A tyrosine on a strand of a Mycobacterium esterase marks the binding site on this target, a mostly polar surface that also takes in a helix and a glycine-rich loop. The binder is a helical miniprotein of 91 residues. Every structure and binding outcome here comes from prediction, and none has been measured.

Target sequence: MAKYNALDDKARKDLGAPTGNEQKNPDGGVYQQFDGGVIVYKTQAYVVWGKIRDKWNQLGGSQGQLGYPTSDEVDTPDGLKKSTFEHGTITWKPGDAEATVTNG

Starting binder: QSEKKRAARLMKGFEKEVVRKYKKAKSLKDKIKVLNEQTKKIVKKIVKKGIPEKAAAREMRRILKEKVGPPQEMIDNQVQVARAIIREARQ

In silico complex, binder last:
């Protein structure tokens, strides 16, 4: 919950209410689902949300090919949204139906 | 008439198919594909029949946990995806 309290007001509003309690994966990672996203912790807590979350979920989330998030979502200089993961990156161009995965 | 009973009745086909196809899939990637395809299919019916989001989510979580058995995170992810699609369709 420390990560949630550290978010600014807009981010907390966008994330919304929790839809479940904290859950622990067998590998020791922890997550908590919210209406608008998920907070995921393995070494540090990060938020995954929006179309990037949708794509990440489709690939199996933290247990899939990309693994755990290693950053919060950021804006790129060329107008994309970007989140990094243990084994790859997901970007999303606002307006697109789906996000794009880059392994590695 | 219970929303729970309506959701359960509507989702009996989903339950049968997801159990069968998930069990048949041999790789994690294929198991994930089954979950995604079946979720998309049942959400169309949930939206069409006006089943409340909460009742549909509860029934999907029950089916996946009790009958299918993927890791808990995959259950939570599929339920969240379904909820998001239902909300978007009804805005």
């Amino acid at each position: 919950m420390a990560k949630y309290n550290a978010l600014d007001d807009k981010a907390r509003k966008d994330l919304g209410a929790p839809t479940g309690n904290e859950q622990k994966n067998p590998d020791g990672g922890v997550y908590q689902q919210f209406d608008g996203g998920v907070i995921v912790y393995k070494t540090q807590a990060y938020v995954v949300w929006g179309k990037i979350r949708d794509k990440w979920n489709q690939l199996g989330g933290s247990q899939g090919q990309l693994g755990y998030p290693t950053s919060d979502e950021v804006d790129t200089p060329d107008g994309l949204k970007k989140s990094t993961f243990e084994h790859g990156t997901i970007t999303w161009k606002p307006g697109d139906a789906e996000a794009t995965v880059t392994n590695g | 008439q219970s929303e729970k009973k309506r959701a359960a009745r509507l989702m009996k086909g989903f339950e049968k198919e997801v159990v069968r196809k998930y069990k048949k899939a041999k790789s994690l990637k294929d198991k994930i594909k089954v979950l995604n395809e079946q979720t998309k299919k049942i959400v169309k019916k949930i939206v069409k029949k006006g089943i409340p989001e909460k009742a549909a989510a509860r029934e999907m979580r029950r089916i996946l946990k009790e009958k299918v058995g993927p890791p808990q995170e995959m259950i939570d992810n599929q339920v969240q995806v379904a909820r998001a699609i239902i909300r978007e369709a009804r805005q």

At the start, binder helix 2 lies against target Q58, L59 and G60, while binder helix 4 meets target N25, Y31, Q33, D35, R53, N57 and S62. Each step makes one mutation in the parent, the best binder so far.

Step 1 is L to E at position 28, in helix 2. Predicted binding strength seems level with the parent's. Binder L28 only grazes target Q63, and E28 makes no lasting contact, so there is probably little to lose. Binder N36 gains packing against target Q58, but the parent stays.

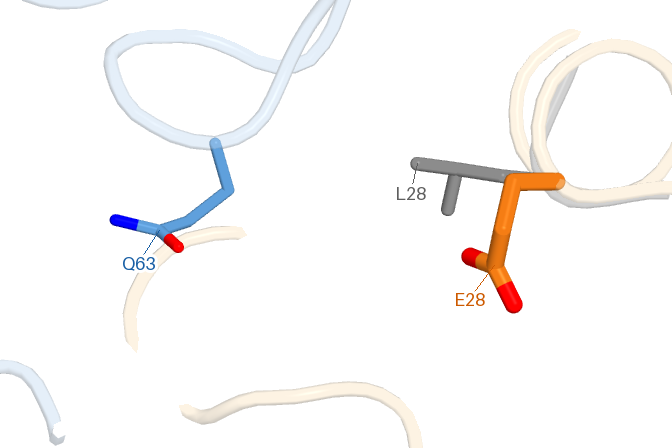
L to E at position 28 near target Q63, with the old side chain gray, the new one orange and the target's residues blue. Only one of the repeated predictions is pictured each time, with dashes for its possible hydrogen bonds; the description keeps to bonds found in a majority of the models.

Step 2, E to R at position 73 in helix 4, is predicted to be highly detrimental to binding. Binder E73 hydrogen-bonds to target N25 and to the side chain and backbone of target S62. It also packs against target Y31 and S62, and its own backbone bonds to Y31. With R73, the binder cannot be placed reliably. A long, positive hydrogen-bond donor presumably suits this spot poorly. E73 stays.

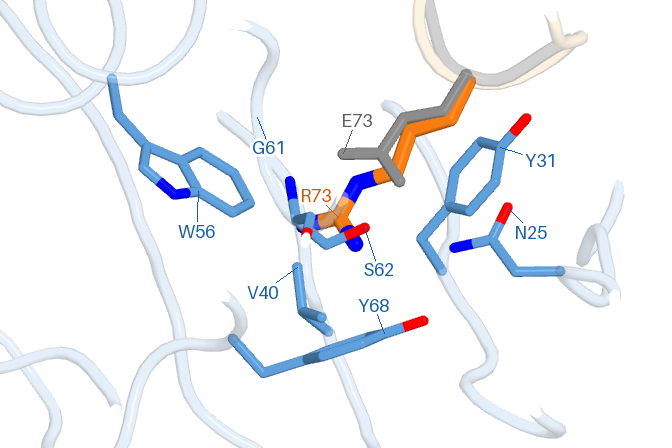
E to R at position 73, overlaid on the parent's pose, with target N25, Y31, W56 and S62.

Step 3, I to A at position 32 in helix 2, gives an about equally effective binder in the prediction. Binder I32 rests on target L59 and G60, whereas A32 just brushes target N57 through G60. New packing of binder L28 on target Q63 and binder N36 on target Q58 may compensate. The parent is unchanged.

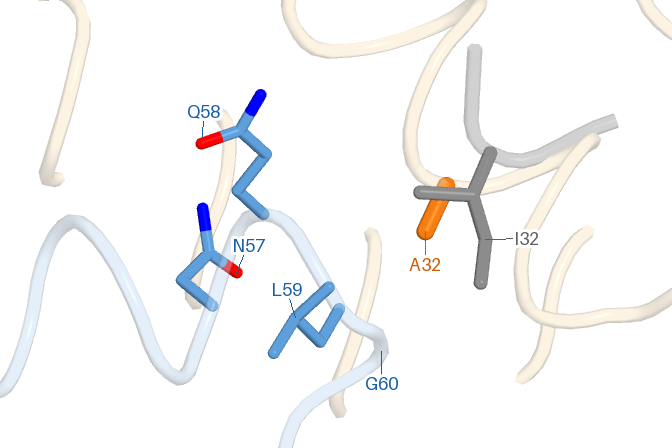
I to A at position 32, with target N57, Q58, L59 and G60.

In step 4 the binder takes on D to T at position 76 in helix 4, and its predicted engagement is impaired. Binder D76 hydrogen-bonds to target Y31 and packs against Y31 and Q33. The variant has no dependable docking arrangement, which suggests that a branched, neutral side chain cannot stand in for the carboxylate. D76 stays.

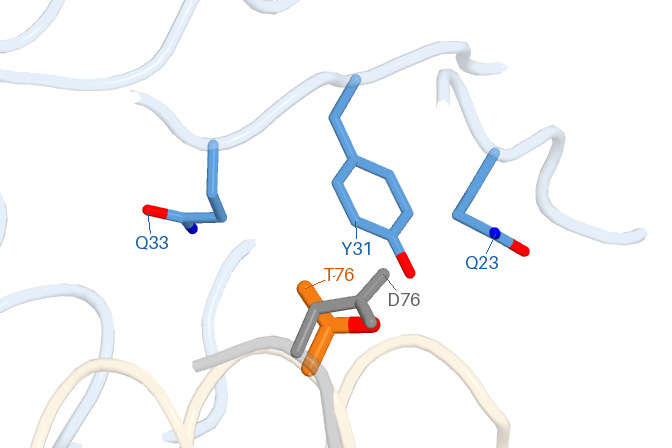
D to T at position 76, with target Q23, Y31 and Q33.

Step 5 is L to T at position 28. Computed binding strength looks about the same as the parent's. The short T28 finds no stable partner, but only a glancing touch on target Q63 is given up. The mutation is not kept.

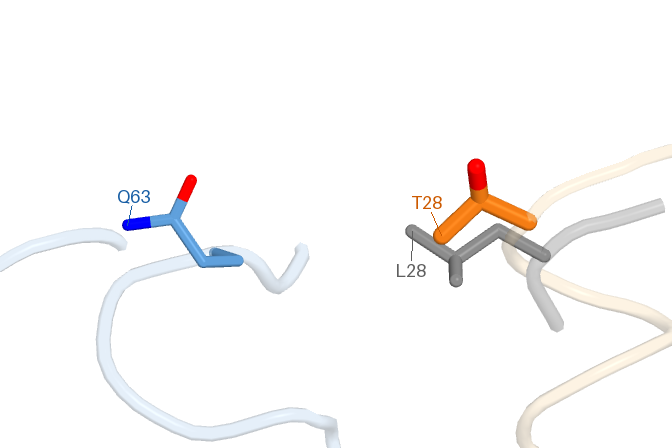
L to T at position 28, with target Q63.

Step 6, L to Y at position 28, is predicted to benefit binding. Where L28 hardly reached target Q63, Y28 packs against it and hydrogen-bonds to the backbone of target G60. Glycine leaves its backbone accessible, and a rigid ring tipped with a hydroxyl seems well shaped to reach it. This variant becomes the parent.

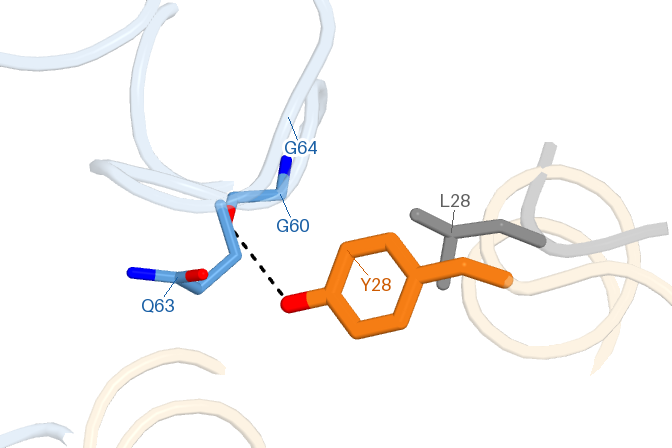
L to Y at position 28, with target G60, Q63 and G64.

Step 7, E to G at position 88 in helix 4, yields a weaker predicted binder. Binder E88 forms a salt bridge with target K51, and G88 holds no contact. The lost charge pair is a plausible cause, though glycine may also loosen the end of the helix. E88 stays.

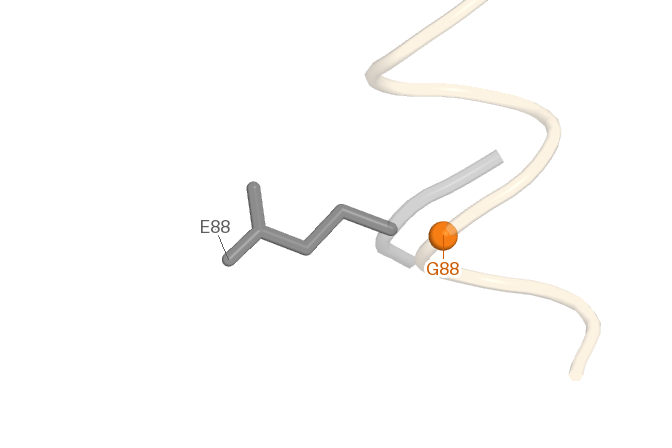
E to G at position 88, with the parent overlaid on the new pose and no target residue near enough to draw.

With Y to I at position 28 in step 8, engagement is expected to suffer. I28 keeps neither the hydrogen bond to target G60 nor the packing on target Q63. As with leucine, hydrophobicity alone appears insufficient to hold this loop. Y28 stays.

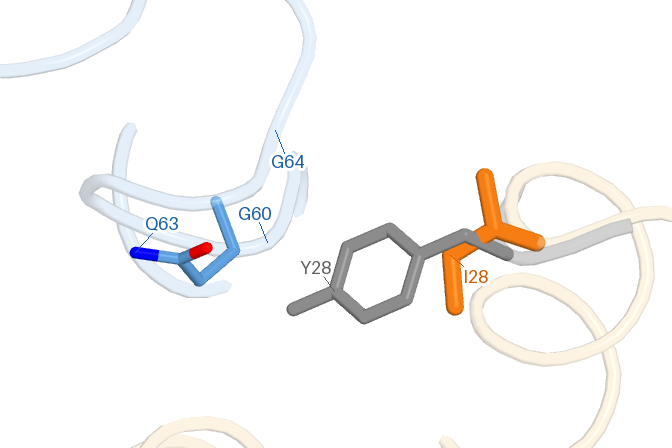
Y to I at position 28, with target G60, Q63 and G64.

Step 9 is D to E at position 76. Modelled binding strength is lower than the parent's. E76 still packs against target Y31 and Q33, but the hydrogen bond to Y31 is gone. The charge is the same, so the extra methylene probably carries the carboxylate out of position. D76 is retained.

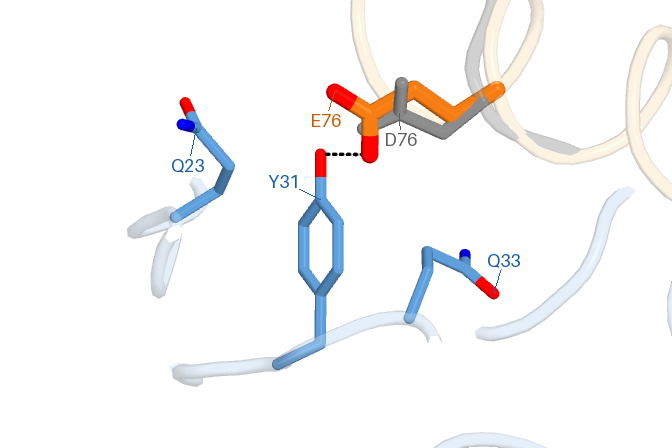
D to E at position 76, with target Q23, Y31 and Q33.

Step 10, V to I at position 81 in helix 4, is predicted to be strongly beneficial. Binder V81 packs against target N57 alone, while I81 covers both N57 and Q58. One added carbon likely fills a gap against the target helix, whose polar residues still offer carbon atoms for packing. I81 joins Y28 in the new parent.

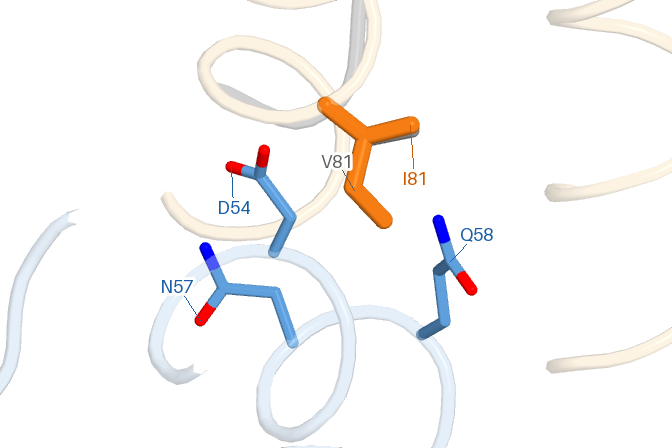
V to I at position 81, with target D54, N57 and Q58.

Step 11, I to W at position 32, makes a far weaker binder by prediction. Binder I32 sits against target G60, and with W32 no trustworthy complex emerges. The indole is probably too large for so close an approach to the loop. The mutation is dropped.

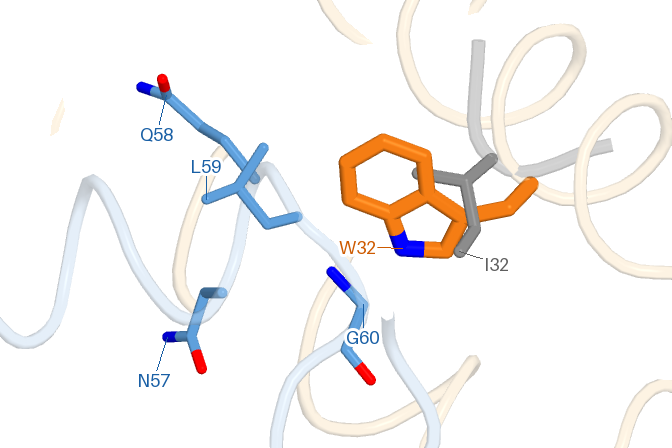
I to W at position 32, with target N57, Q58, L59 and G60.

When the binder takes on E to Q at position 73 in step 12, its modelled engagement is severely impaired. Q73 keeps hydrogen bonds to target Y31 and S62 and adds one to the backbone of target Q63. However, it loses the bond to target N25 and the packing on S62, and binder Y28 loses its bond to target G60. An amide apparently cannot sustain the carboxylate's network. E73 stays.

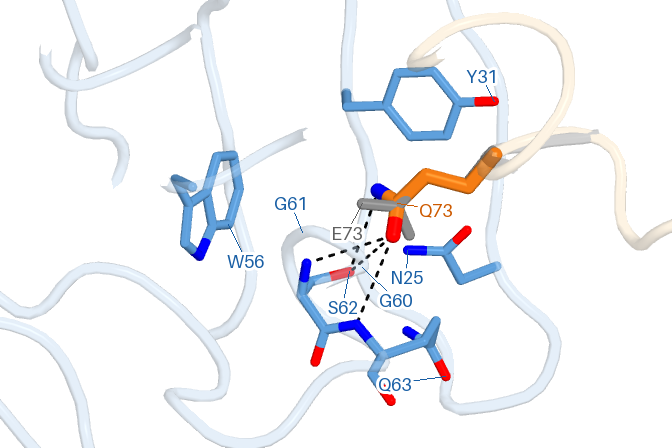
E to Q at position 73, with target N25, Y31, G60, S62 and Q63.

Step 13 is I to V at position 32. Predicted binding strength is higher than the parent's. V32 keeps the contact with target G60, and binder Y28 now packs on G60 too. Trimming one carbon may let the tyrosine settle against the loop, while preserving packing that alanine could not supply. V32 is carried forward with Y28 and I81.

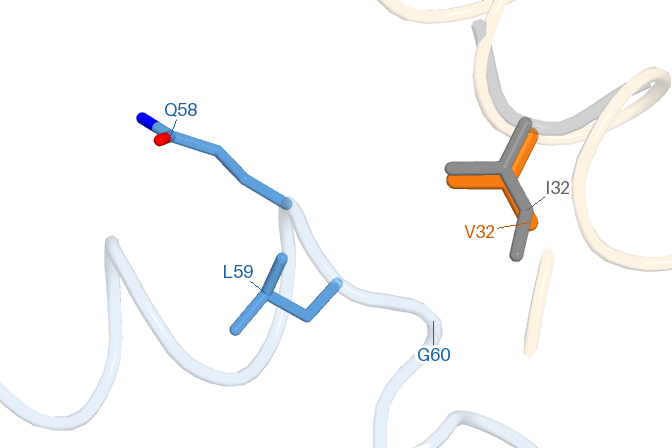
I to V at position 32, with target Q58, L59 and G60.

Step 14, R to H at position 87 in helix 4, is computed to be roughly neutral for binding. Binder R87 makes a salt bridge with target D35 and a hydrogen bond to its backbone, and H87 keeps neither. The contacts do not explain why this costs so little, although binder R83 also pairs with D35 and may suffice. The parent keeps R87.

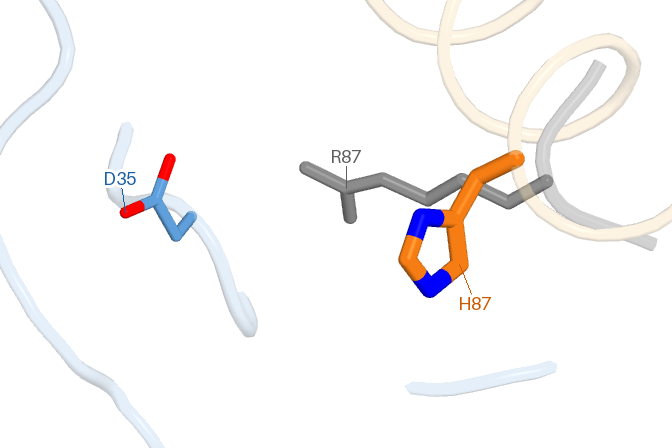
R to H at position 87, with target D35.

Step 15, I to H at position 81, produces a much weaker predicted binder. The packing on target N57 and Q58 disappears, and H81 only skims target D54. Binder N36 gains packing on Q58 without making up the difference. A flat, polar ring seems a poor fit where an aliphatic branch sat. I81 stays.

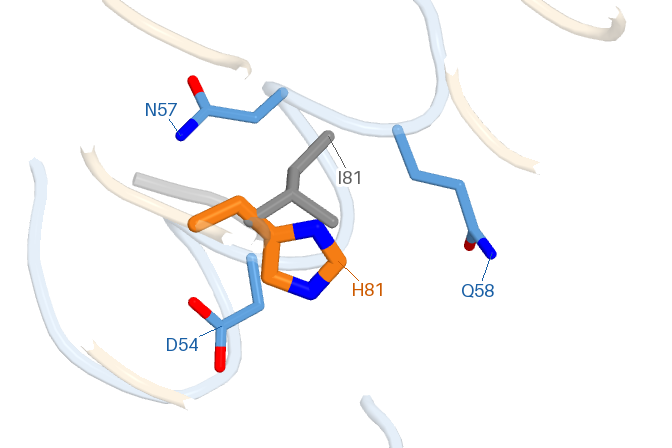
I to H at position 81, with target D54, N57 and Q58.

Step 16 repeats E to Q at position 73, now in the V32 parent, and engagement is again expected to be impaired, though less severely. Q73 once more lacks the bond to target N25 and the packing on target S62, and binder D76 loses its packing on target Q33. The losses common to both attempts point to N25 and S62 as reasons to keep E73, which stays.

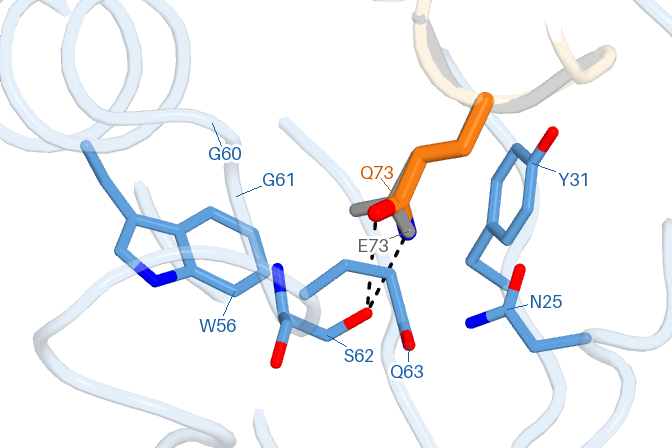
E to Q at position 73, with target N25, Y31, W56 and S62.

Step 17 is A to F at position 84 in helix 4. Computed binding strength falls below the parent's. Binder A84 scarcely meets target D54, whereas F84 packs against target K51 and D54, and binder Q80 gains a hydrogen bond to target R53. These added contacts do not account for the decline. One possibility is that the ring screens charged groups from water. A84 stays.

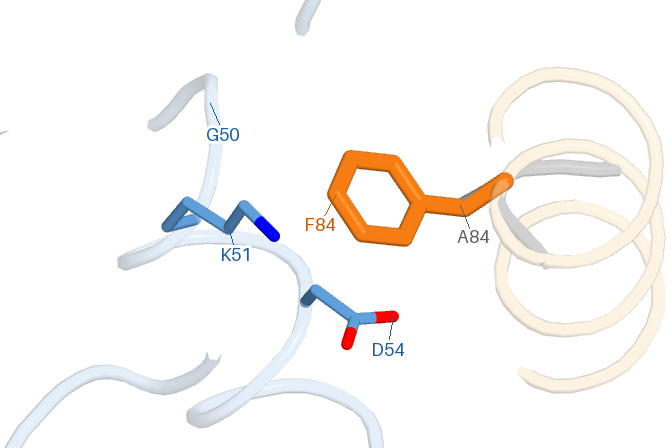
A to F at position 84, with target G50, K51 and D54.

The best design is the parent from step 13, carrying L to Y at position 28, I to V at position 32 and V to I at position 81. It is predicted to bind far better than the start, with a confidently modelled interface.

Final binder: QSEKKRAARLMKGFEKEVVRKYKKAKSYKDKVKVLNEQTKKIVKKIVKKGIPEKAAAREMRRILKEKVGPPQEMIDNQVQIARAIIREARQ

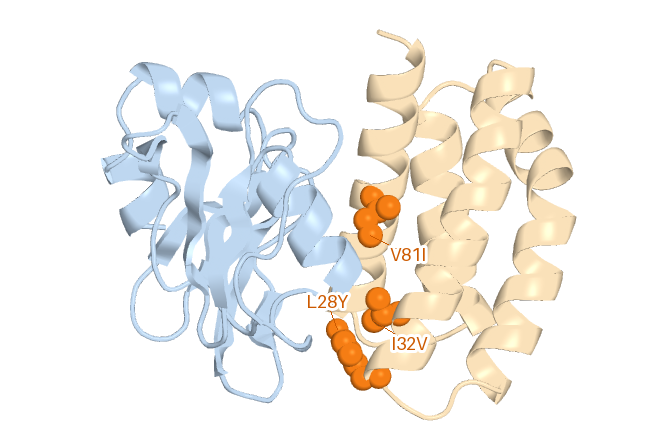
The final complex, with the target pale blue, the binder pale orange and the side chains changed from the start as orange spheres.

For this target, the predictions favor two precisely placed carboxylates on binder helix 4: E73 among target N25, Y31 and S62, and D76 against target Y31 and Q33. Further along, they favor aliphatic I81 on target N57 and Q58, a small residue at position 84, and E88 opposite target K51. Binder R83 and R87 pair with target D35, though R87 appears replaceable. On binder helix 2, the preference is for Y28, bonded to the backbone of target G60, beside a compact V32. The changes to avoid are replacing the acid at position 73, lengthening or replacing it at 76, bulky aromatics at 32 or 84, histidine at 81 and glycine at 88.